# Redesigning a nanobody against a RidA family protein

The surface covered by the binder is a mixed one: greasy side chains and exposed backbone lie beside a cluster of acidic residues, with parts coming from helices and parts from loops. It belongs to a RidA family protein from Actinomycetes, and the sequence used may be only one domain of it. The binder is a nanobody. Nothing here was tested at the bench; the structures and the effects on binding are all computed. Numbering runs sequentially along each chain shown.

Target sequence: MTTIDVYDHGIPAESHFGYAQAIRSGDLIHVSGQLSFDEAGVFHPEDGVAAQLEQTYANLDKVLAHYGATRNQVVSQTLYTVGLVGNAEVVAKGNRAYFGTHRPVSTALGVTELTFPGQLVEISCVIDTKLPA

Starting nanobody: QVQLQESGGGLVQAGGSLRLSCAASAAIFKFYGIGWYRQAPGKERAAAAAAEAISRRGAADSVKGRFTISRDNAKNTVYLQMNSLKPEDTAVYYCAAQDVVTVRLDYWGQGTQVTVSS

Backbone model:
Amino acid sequence: MTTIDVYDHGIPAESHFGYAQAIRSGDLIHVSGQLSFDEAGVFHPEDGVAAQLEQTYANLDKVLAHYGATRNQVVSQTLYTVGLVGNAEVVAKGNRAYFGTHRPVSTALGVTELTFPGQLVEISCVIDTKLPA
Amino acid sequence: QVQLQESGGGLVQAGGSLRLSCAASAAIFKFYGIGWYRQAPGKERAAAAAAEAISRRGAADSVKGRFTISRDNAKNTVYLQMNSLKPEDTAVYYCAAQDVVTVRLDYWGQGTQVTVSS
């Protein structure tokens, strides 16, 4: 019998929109798109791409910490950016700063809009606990 | 009917610490993100547009690493821990409830004064 390990940050958006932040199924952890909610569950629509990206990766760190996983175990990520062409360097810099020498497979997409007014960044990923820590 | 109530403000010497609390009604806490905002002396208190968001770091480097926000779901309370306070942190501090769909600040507390003396 397989037990599904569900993770939430504990913010109001999760119940309102009906989603989990992450689910572990066997060796894989499926992570919902992270965005820049702060520790109090507040979204800051005036933040630019760099600030939103920093907070988005900080929220991914919470998912990693919950499962005892590391950034090196992120196998794939998909990056959604409003205005990606104008922000490609900022996104690339944030990615390199977060992962260091680890290189997850990555797709970066420009999109017209994301869920919340002023939202510029969202990142989904898959963590594989069999990868080296 | 009080929906958000700040507490913990006061007078403190530079270098000191304060912890502000924002107690929310169960309905507000369940359905809203609750953030901290401040308005410096001499600034007109307007709707949310005039208040500086505290939970945002980076743009105001002077608070980065000194202020920490936490959320206690069991107590329906959000905290602002302020360390290494400086005179420029003197302001009225508010908590406000953000609708999770529109991201509008629908409810504001009355505010609590923080005064940092040199």
């Amino acid at each position: 019998m397989t037990t599904i390990d569900v993770y939430d940050h504990g913010i109001p958006a999760e119940s309102h929109f009906g989603y989990a932040q992450a689910i572990r199924s066997g060796d894989l952890i499926h992570v919902s798109g992270q965005l820049s909610f702060d520790e109090a569950g507040v979204f800051h629509p005036e933040d630019g791409v760099a600030a939103q990206l920093e907070q988005t990766y900080a929220n991914l760190d919470k998912v990693l910490a919950h499962y005892g996983a590391t950034r090196n175990q992120v196998v794939s990520q998909t990056l959604y950016t409003v205005g990606l062409v104008g922000n490609a360097e900022v996104v690339a810099k944030g990615n390199r700063a977060y992962f260091g020498t680890h290189r997850p497979v990555s797709t970066a997409l420009g999109v017209t809009e994301l869920t919340f007014p002023g939202q510029l960044v969202e990142i989904s990923c898959v963590i594989d606990t069999k990868l080296p820590a | 009917q009080v929906q958000l109530q700040e507490s913990g403000g006061g007078l403190v010497q530079a270098g000191g610490s304060l912890r502000l609390s924002c107690a929310a009604s169960a309905a507000i806490f369940k359905f809203y993100g609750i953030g901290w905002y401040r308005q410096a002396p001499g600034k007109e208190r307007a709707a949310a547009a005039a208040a500086e968001a505290i939970s945002r770091r980076g743009a105001a480097d002077s608070v980065k690493g000194r202020f920490t926000i936490s959320r206690d779901n069991a107590k329906n309370t959000v905290y602002l821990q302020m360390n290494s306070l400086k005179p420029e942190d003197t302001a009225v501090y508010y908590c406000a409830a953000q609708d999770v769909v529109t991201v509008r600040l629908d409810y504001w507390g009355q505010g609590t004064q923080v005064t940092v003396s040199s």

On the target, the helices contribute Pro12, Ala13, His16, Phe17, Ala51, Glu54, Gln55 and Ala58. The loops contribute Gly10, the stretch from Phe37 to Asp47, and Phe116 and Pro117. The nanobody meets them with its three CDR loops and a few framework residues.

1. The first candidate carried three swaps: isoleucine 34 to valine, serine 55 to glycine and arginine 57 to asparagine. In the starting nanobody, Ile34 shared a backbone-to-backbone hydrogen bond with target Ala40, Ser55 hydrogen-bonded to Asp38, and Arg57 had no steady partner. Relative to the starting design, the three swaps were predicted to make the interaction with the target stronger, and this candidate became the running best. Val34 and Gly55 kept only light contacts, while the Asn57 side chain hydrogen-bonded to the backbone of Ala51 and lay against Gln55. That new polar contact may have outweighed the two lost bonds, though the swaps were not separated.

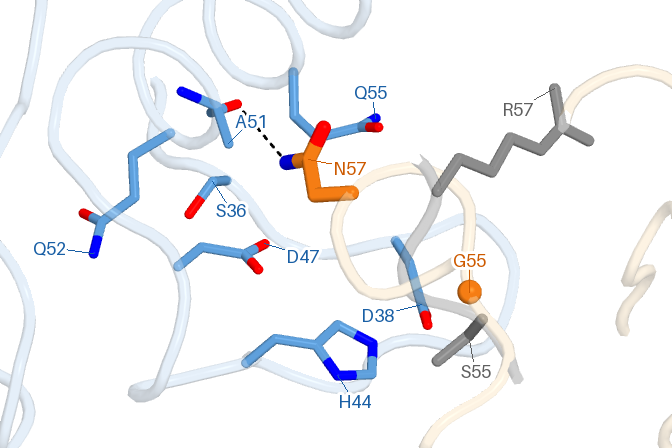
Close-up of arginine 57 to asparagine and serine 55 to glycine, with the old binder laid onto the new pose, near target residues Asp38, His44, Ala51 and Gln55; old side chains are gray, new ones orange and target residues blue. Only one of the repeated predictions is pictured each time, with dashes for its possible hydrogen bonds; the text counts only contacts that most of the models share.

2. Next came asparagine 57 to leucine with glycine 58 to lysine. Asn57 held the Ala51 backbone and Gln55, as just described, and Gly58 only grazed Asp47. Given this pair, the binder was expected to bind the target no differently, so the running best stayed. Leu57 lay against Glu54 and Gln55, but Lys58 found no steady partner despite the acidic Asp47 nearby. The extra contact from leucine probably offset the hydrogen bond it could not make.

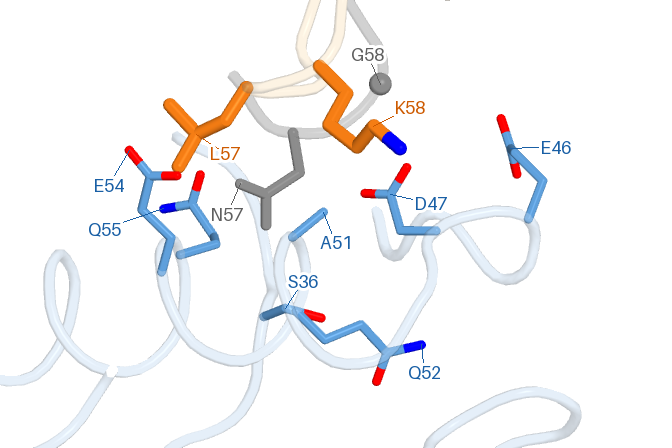
Close-up of asparagine 57 to leucine and glycine 58 to lysine, near target residues Asp47, Ala51, Glu54 and Gln55.

3. This candidate paired glycine 35 to histidine with glycine 58 to leucine. Both glycines made only slight contacts, Gly35 with Val42 and Gly58 with Asp47. With these swaps, the binder may well have bound the target far less avidly, by the model's prediction, and the running best was kept. The model gave no placement reliable enough to read contacts from. A bulky ring where glycine had sat beside Val42 may simply have been too large, but leucine 58 could share the blame.

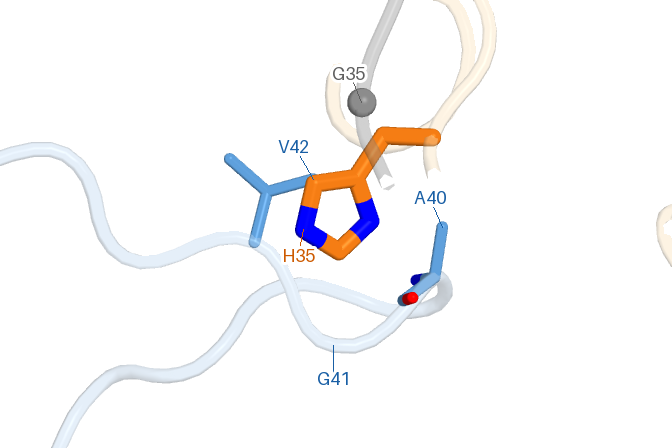
Close-up of glycine 35 to histidine, near target residues Ala40, Gly41 and Val42.

4. Here the swaps were valine 100 to phenylalanine and valine 103 to serine. Val100 rested on Pro12 and His16, and Val103 on Phe43, Phe116 and Pro117. Relative to the running best, the pair was predicted to make the interaction weaker, and it was dropped. Phe100 reached Ala13, His16, Phe17 and Phe116, but Ser103 touched only Pro45, and neighbouring Val101 lost His16. A small polar serine is probably a poor match for the greasy patch that valine had covered.

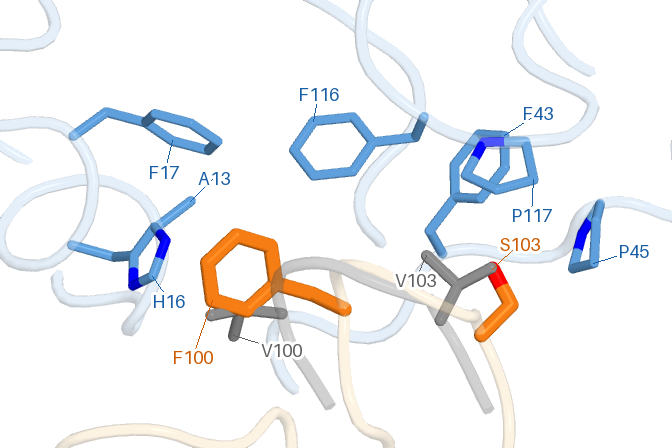
Close-up of valine 100 to phenylalanine and valine 103 to serine, near target residues His16, Phe17, Phe43, Pro45, Phe116 and Pro117.

5. The next candidate had phenylalanine 31 to leucine and glycine 35 to serine. Phe31 brushed Pro12, and Gly35 brushed Val42. Given these swaps, the binder was predicted to bind the target much worse, so the running best stood. Leu31 still brushed Pro12, and Ser35 now sat firmly against Val42, while framework Ile69 let go of Ala40. Those changes look too modest to explain so large a drop.

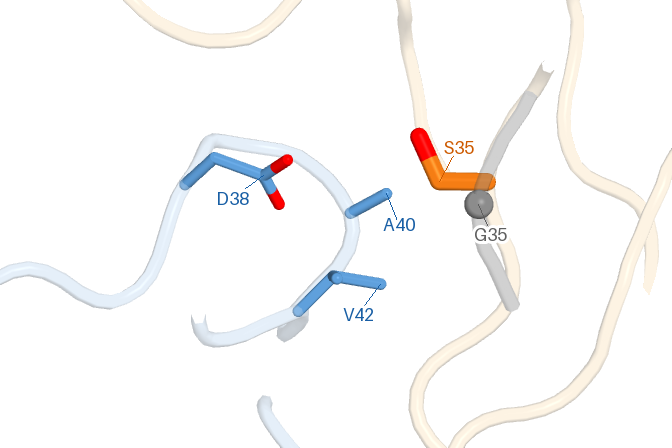
Close-up of glycine 35 to serine, near target residues Asp38, Ala40 and Val42.

6. Glycine 35 to tyrosine was tried together with glycine 58 to proline. The starting points were the same slight contacts, with Val42 and Asp47 respectively. With this pair, the binder may well have bound far less avidly, according to the prediction, and the running best did not change. Again the modelled complex was too uncertain for its contacts to be trusted. Tyrosine's size at position 35 is a plausible cause, although proline 58 was never tested apart from it.

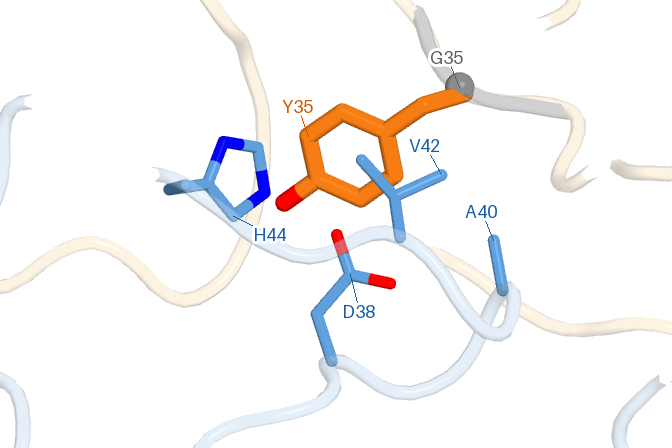
Close-up of glycine 35 to tyrosine, with the variant laid onto the earlier design's pose, near target residues Asp38, Ala40, Val42 and His44.

7. This candidate combined glycine 33 to valine with valine 100 to isoleucine. Gly33 lightly touched Pro12, Ala40, Gly41 and Val42, and Val100 rested on Pro12 and His16. Relative to the running best, the interaction was predicted to be neither stronger nor weaker, so nothing was carried forward. Val33 settled against Pro12, Gly41 and Val42, and Ile100 against His16 and Phe17. Elsewhere, Gly55, Arg56 and Asn57 gained hydrogen bonds to Glu39, His44 and Gln55, while Arg71 lost its packing against Ala40 and Asn73 its bond to the Gly10 backbone. Gains and losses probably cancelled.

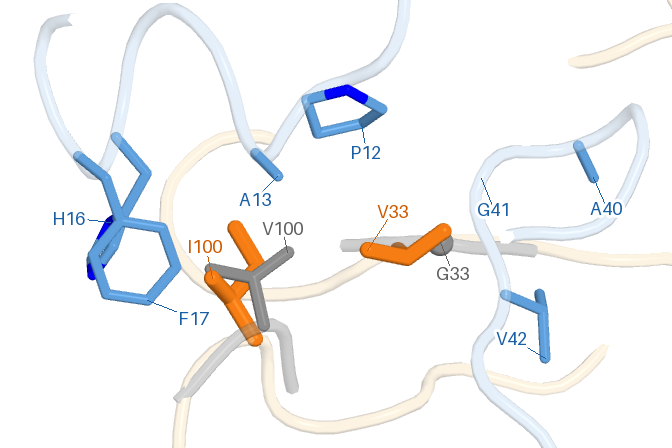
Close-up of valine 100 to isoleucine and glycine 33 to valine, near target residues Pro12, His16, Phe17, Gly41 and Val42.

8. Three swaps came together: phenylalanine 29 to valine, glycine 58 to aspartate and valine 103 to proline. Phe29 grazed Pro12, Gly58 grazed Asp47, and Val103 covered Phe43, Phe116 and Pro117. Given all three, the binder was predicted to bind the target much worse, and the running best was retained. No dependable arrangement emerged from the model. Aspartate 58 would bring a negative charge towards Asp47, which may have hurt, but the other two swaps cannot be excluded.

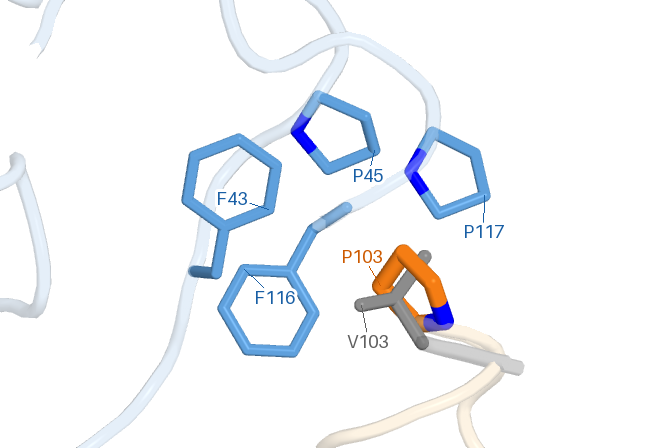
Close-up of valine 103 to proline, near target residues Phe43, Pro45, Phe116 and Pro117.

9. Arginine 56 to leucine was joined by asparagine 57 to tyrosine. In the running best, Arg56 formed a salt bridge with Glu39, though near the target's like-charged Lys62, and Asn57 held the Ala51 backbone and Gln55. With these swaps, the binder may well have bound less avidly, the model predicted, and they were set aside. Leu56 rested on His44, and Tyr57 spread over Glu54, Gln55 and Ala58. The wider contact from tyrosine apparently did not make up for the charge pairing that leucine cannot provide.

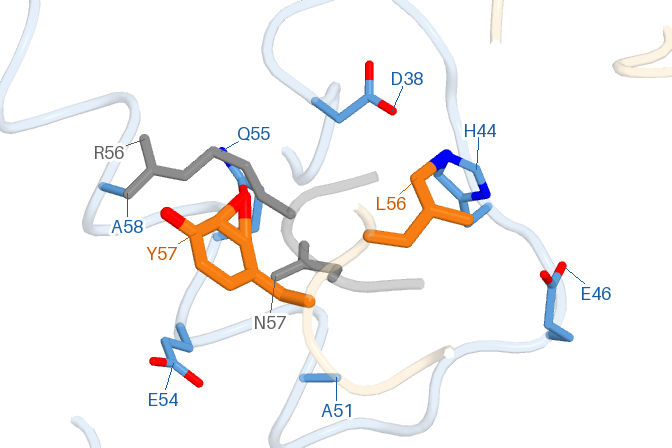
Close-up of asparagine 57 to tyrosine and arginine 56 to leucine, near target residues Glu54, Gln55, Ala58 and His44.

10. Asparagine 57 to leucine returned, now with glutamine 98 to isoleucine. Gln98 lay against Val42 and Phe43 and its side chain hydrogen-bonded to the Phe43 backbone; Asn57 had its usual contacts. Relative to the running best, the pair was predicted to make the interaction weaker, so it was not kept. Leu57 again met Glu54 and Gln55, but Ile98 kept only Val42. Ile69 gained Glu39, and Val103 exchanged Pro117 for Pro45. Since leucine 57 had been neutral alongside lysine 58, the lost glutamine bond is the likelier culprit, though not a proven one.

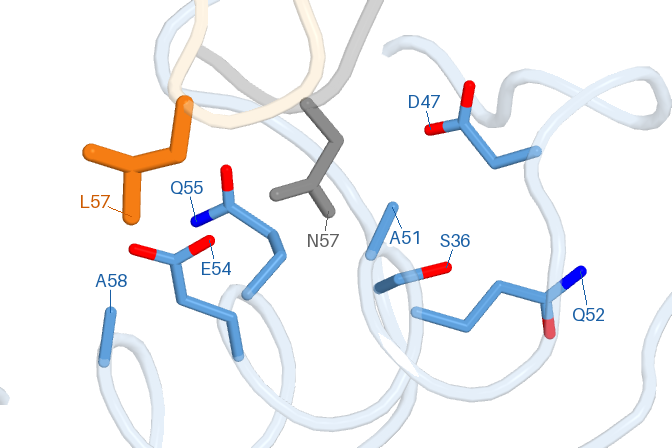
Close-up of asparagine 57 to leucine, near target residues Ala51, Glu54, Gln55 and Ala58.

11. Valine 34 to methionine was combined with glycine 55 to glutamine. Val34 made light contact with Ala40 and Val42, and Gly55 with Asp38 and His44. Given this pair, the binder was predicted to bind the target worse, and the running best remained. Met34 recovered the backbone hydrogen bond with Ala40, and the binder's new Gln55 touched Asp38 and His44 no more firmly than glycine had. Asn57 lost its packing against the target's Gln55. These contacts explain the decline only in part.

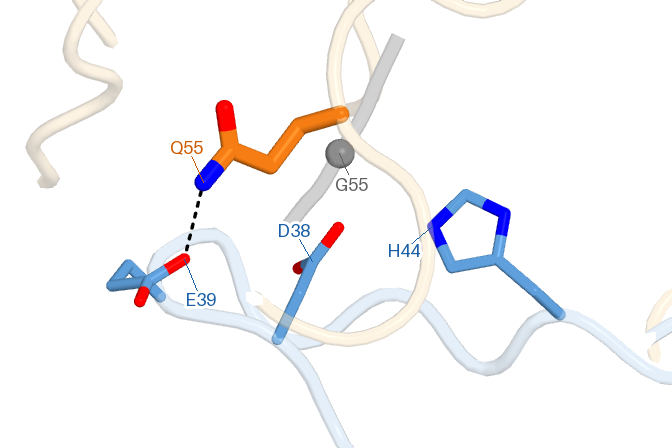
Close-up of glycine 55 to glutamine, near target residues Asp38, Glu39 and His44.

12. Two aromatic residues changed here: phenylalanine 29 to threonine and phenylalanine 31 to isoleucine. Each had only grazed Pro12. With both swaps, the binder may well have bound far less avidly, in the model's estimate, and the running best was unchanged. The predicted complex was too unsettled to read. Such slight contacts do not account for the size of the drop, and the two positions were not separated.

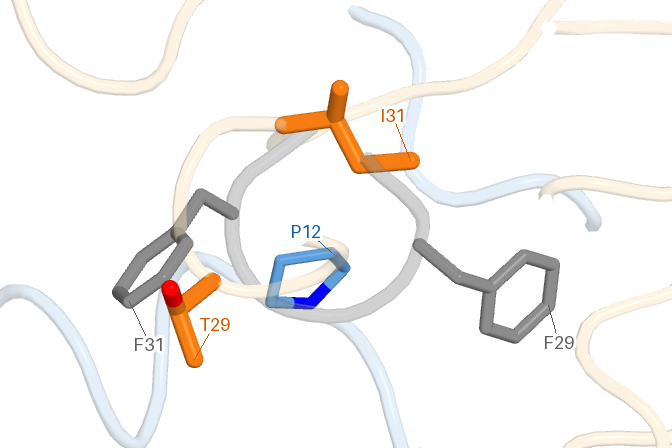
Close-up of phenylalanine 29 to threonine and phenylalanine 31 to isoleucine, with the variant laid onto the earlier design's pose, near target residue Pro12.

13. Phenylalanine 31 to aspartate came with asparagine 57 to arginine. Phe31 grazed Pro12, while Asn57 held the Ala51 backbone and Gln55. Relative to the running best, these swaps were predicted to make the interaction stronger, and the candidate became the new running best. Asp31 lightly touched Pro12 and His16; Arg57 lay along Glu54 and Gln55 and hydrogen-bonded to Gln55. Arginine's positive charge probably suits acidic Glu54. Yet the same residue had no steady partner in the starting nanobody, so its value seems to depend on its surroundings.

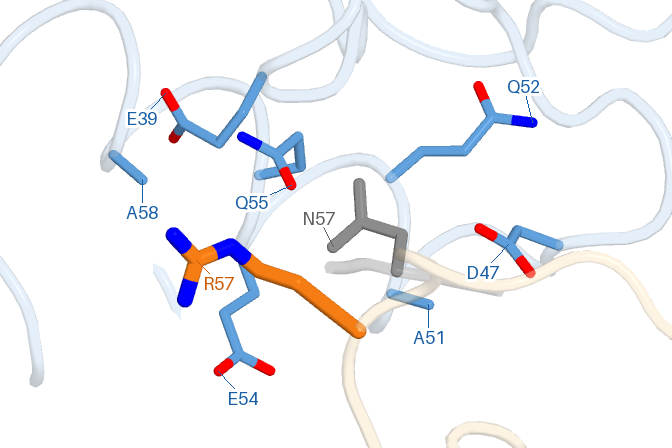
Close-up of asparagine 57 to arginine, near target residues Ala51, Glu54, Gln55 and Ala58.

14. Glycine 33 to isoleucine was tried with valine 100 to isoleucine. Gly33 had its light contacts with Pro12, Ala40, Gly41 and Val42, and Val100 rested on Pro12 and His16. Given these swaps, the binder was predicted to bind the target worse, so they were not carried forward. Ile33 pressed on Pro12, Gly41 and Val42, and Ile100 on Pro12, Ala13 and His16. However, Arg57 lost its bond to Gln55 and Asn73 its bond to the Gly10 backbone. The added greasy contact probably did not repay those polar losses.

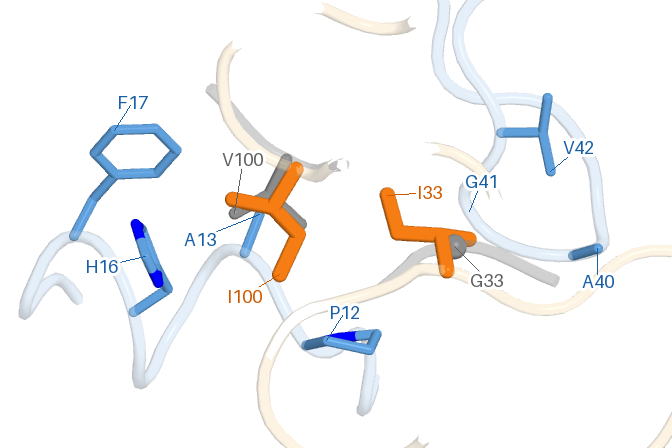
Close-up of valine 100 to isoleucine and glycine 33 to isoleucine, near target residues Pro12, Ala13, His16, Gly41 and Val42.

15. Valine 100 to isoleucine appeared again, this time with tyrosine 32 to arginine. Tyr32 only brushed Pro12, and Val100 sat on Pro12 and His16. With this pair, the binder may well have bound the target more avidly, by prediction, and it became the running best. Arg32 still only brushed Pro12, while Ile100 contacted Ala13, His16 and Phe37. Val34 regained its backbone bond with Ala40, though Val101 lost His16. Isoleucine's larger greasy surface may have helped, but it had brought no gain beside a bulkier residue 33.

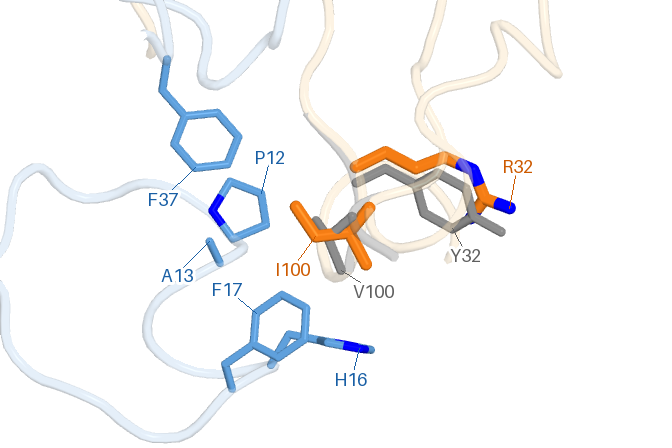
Close-up of valine 100 to isoleucine and tyrosine 32 to arginine, near target residues Pro12, Ala13, His16 and Phe37.

16. This candidate carried arginine 56 to serine, arginine 57 to leucine and isoleucine 100 to phenylalanine. Arg56 now made salt bridges with Glu46 and Asp47 and lay against His44; Arg57 held Glu54 and Gln55; Ile100 covered Ala13, His16 and Phe37. Relative to the running best, the interaction was predicted to be neither stronger nor weaker, so the earlier candidate was kept. Ser56 touched His44 and hydrogen-bonded to Asp47, Leu57 stayed on Glu54 and Gln55, and Phe100 met Pro12, Ala13, His16 and Phe17. The binder's Lys64 also formed a salt bridge with Glu54, which may have offset some of the lost charge pairing.

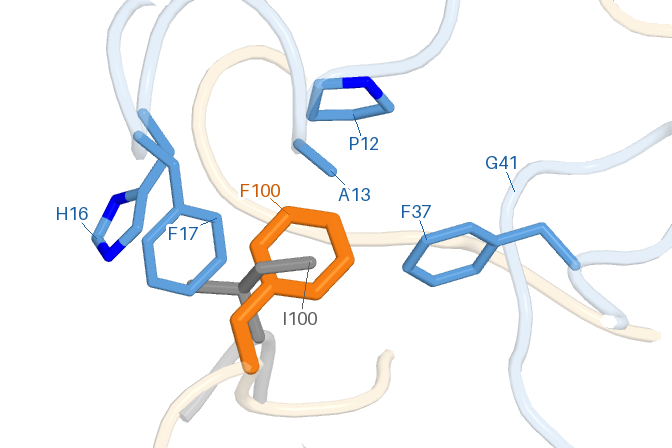
Close-up of isoleucine 100 to phenylalanine, near target residues Pro12, Ala13, His16, Phe17 and Phe37.

The overall best was therefore the candidate with arginine 32 and isoleucine 100, which also carried aspartate 31, valine 34, glycine 55 and arginine 57. Position 57 had thus returned to its starting residue. This design was predicted to bind far better than the starting nanobody, with moderate confidence in its modelled interface.

Final nanobody: QVQLQESGGGLVQAGGSLRLSCAASAAIFKDRGVGWYRQAPGKERAAAAAAEAIGRRGAADSVKGRFTISRDNAKNTVYLQMNSLKPEDTAVYYCAAQDIVTVRLDYWGQGTQVTVSS

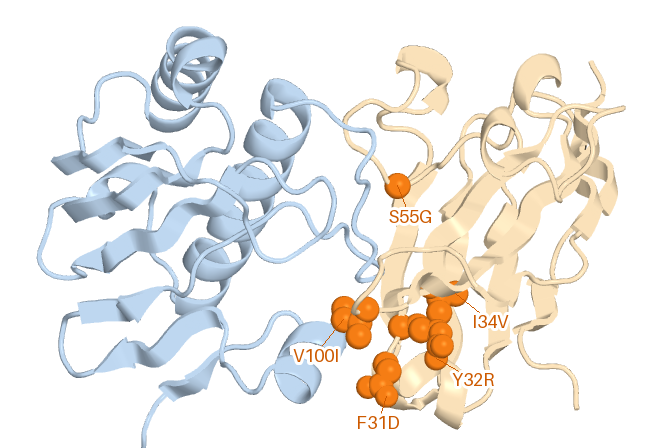
The whole final complex, with the target pale blue, the binder pale orange and the side chains that differ from the start shown as orange spheres.

What this target wants from a binder, as far as the predictions go, is polar and positive side chains facing its acidic residues and greasy ones on its hydrophobic patches. Arginine at 56 suits Glu39, Glu46 and Asp47; serine there was tolerated in combination, whereas leucine came with a loss. Position 57 accepts arginine, asparagine or leucine over Glu54 and Gln55, with arginine favored in the final setting. Glutamine 98 is worth keeping for its bond to the Phe43 backbone.

Position 100 wants a greasy side chain against Ala13 and His16: valine, isoleucine and phenylalanine all served, depending on their partners. Valine 103 fits Phe43, Phe116 and Pro117, and both replacements tried, serine and proline, came with losses. Framework Arg71 and Asn73 add bonds to the backbones of Ala40 and Gly10.

The predictions favor leaving glycine at 35, where histidine, serine and tyrosine each accompanied a large drop, and at 33, where bulk brought no benefit. Phenylalanine 29 is also best left alone, since both changes there came with large drops. Position 31 accepted aspartate, but leucine and isoleucine appeared only in much weaker candidates. At 58, lysine was harmless, while leucine, proline and aspartate all coincided with large drops. Most of these swaps were made in company, so the lessons about single positions remain tentative.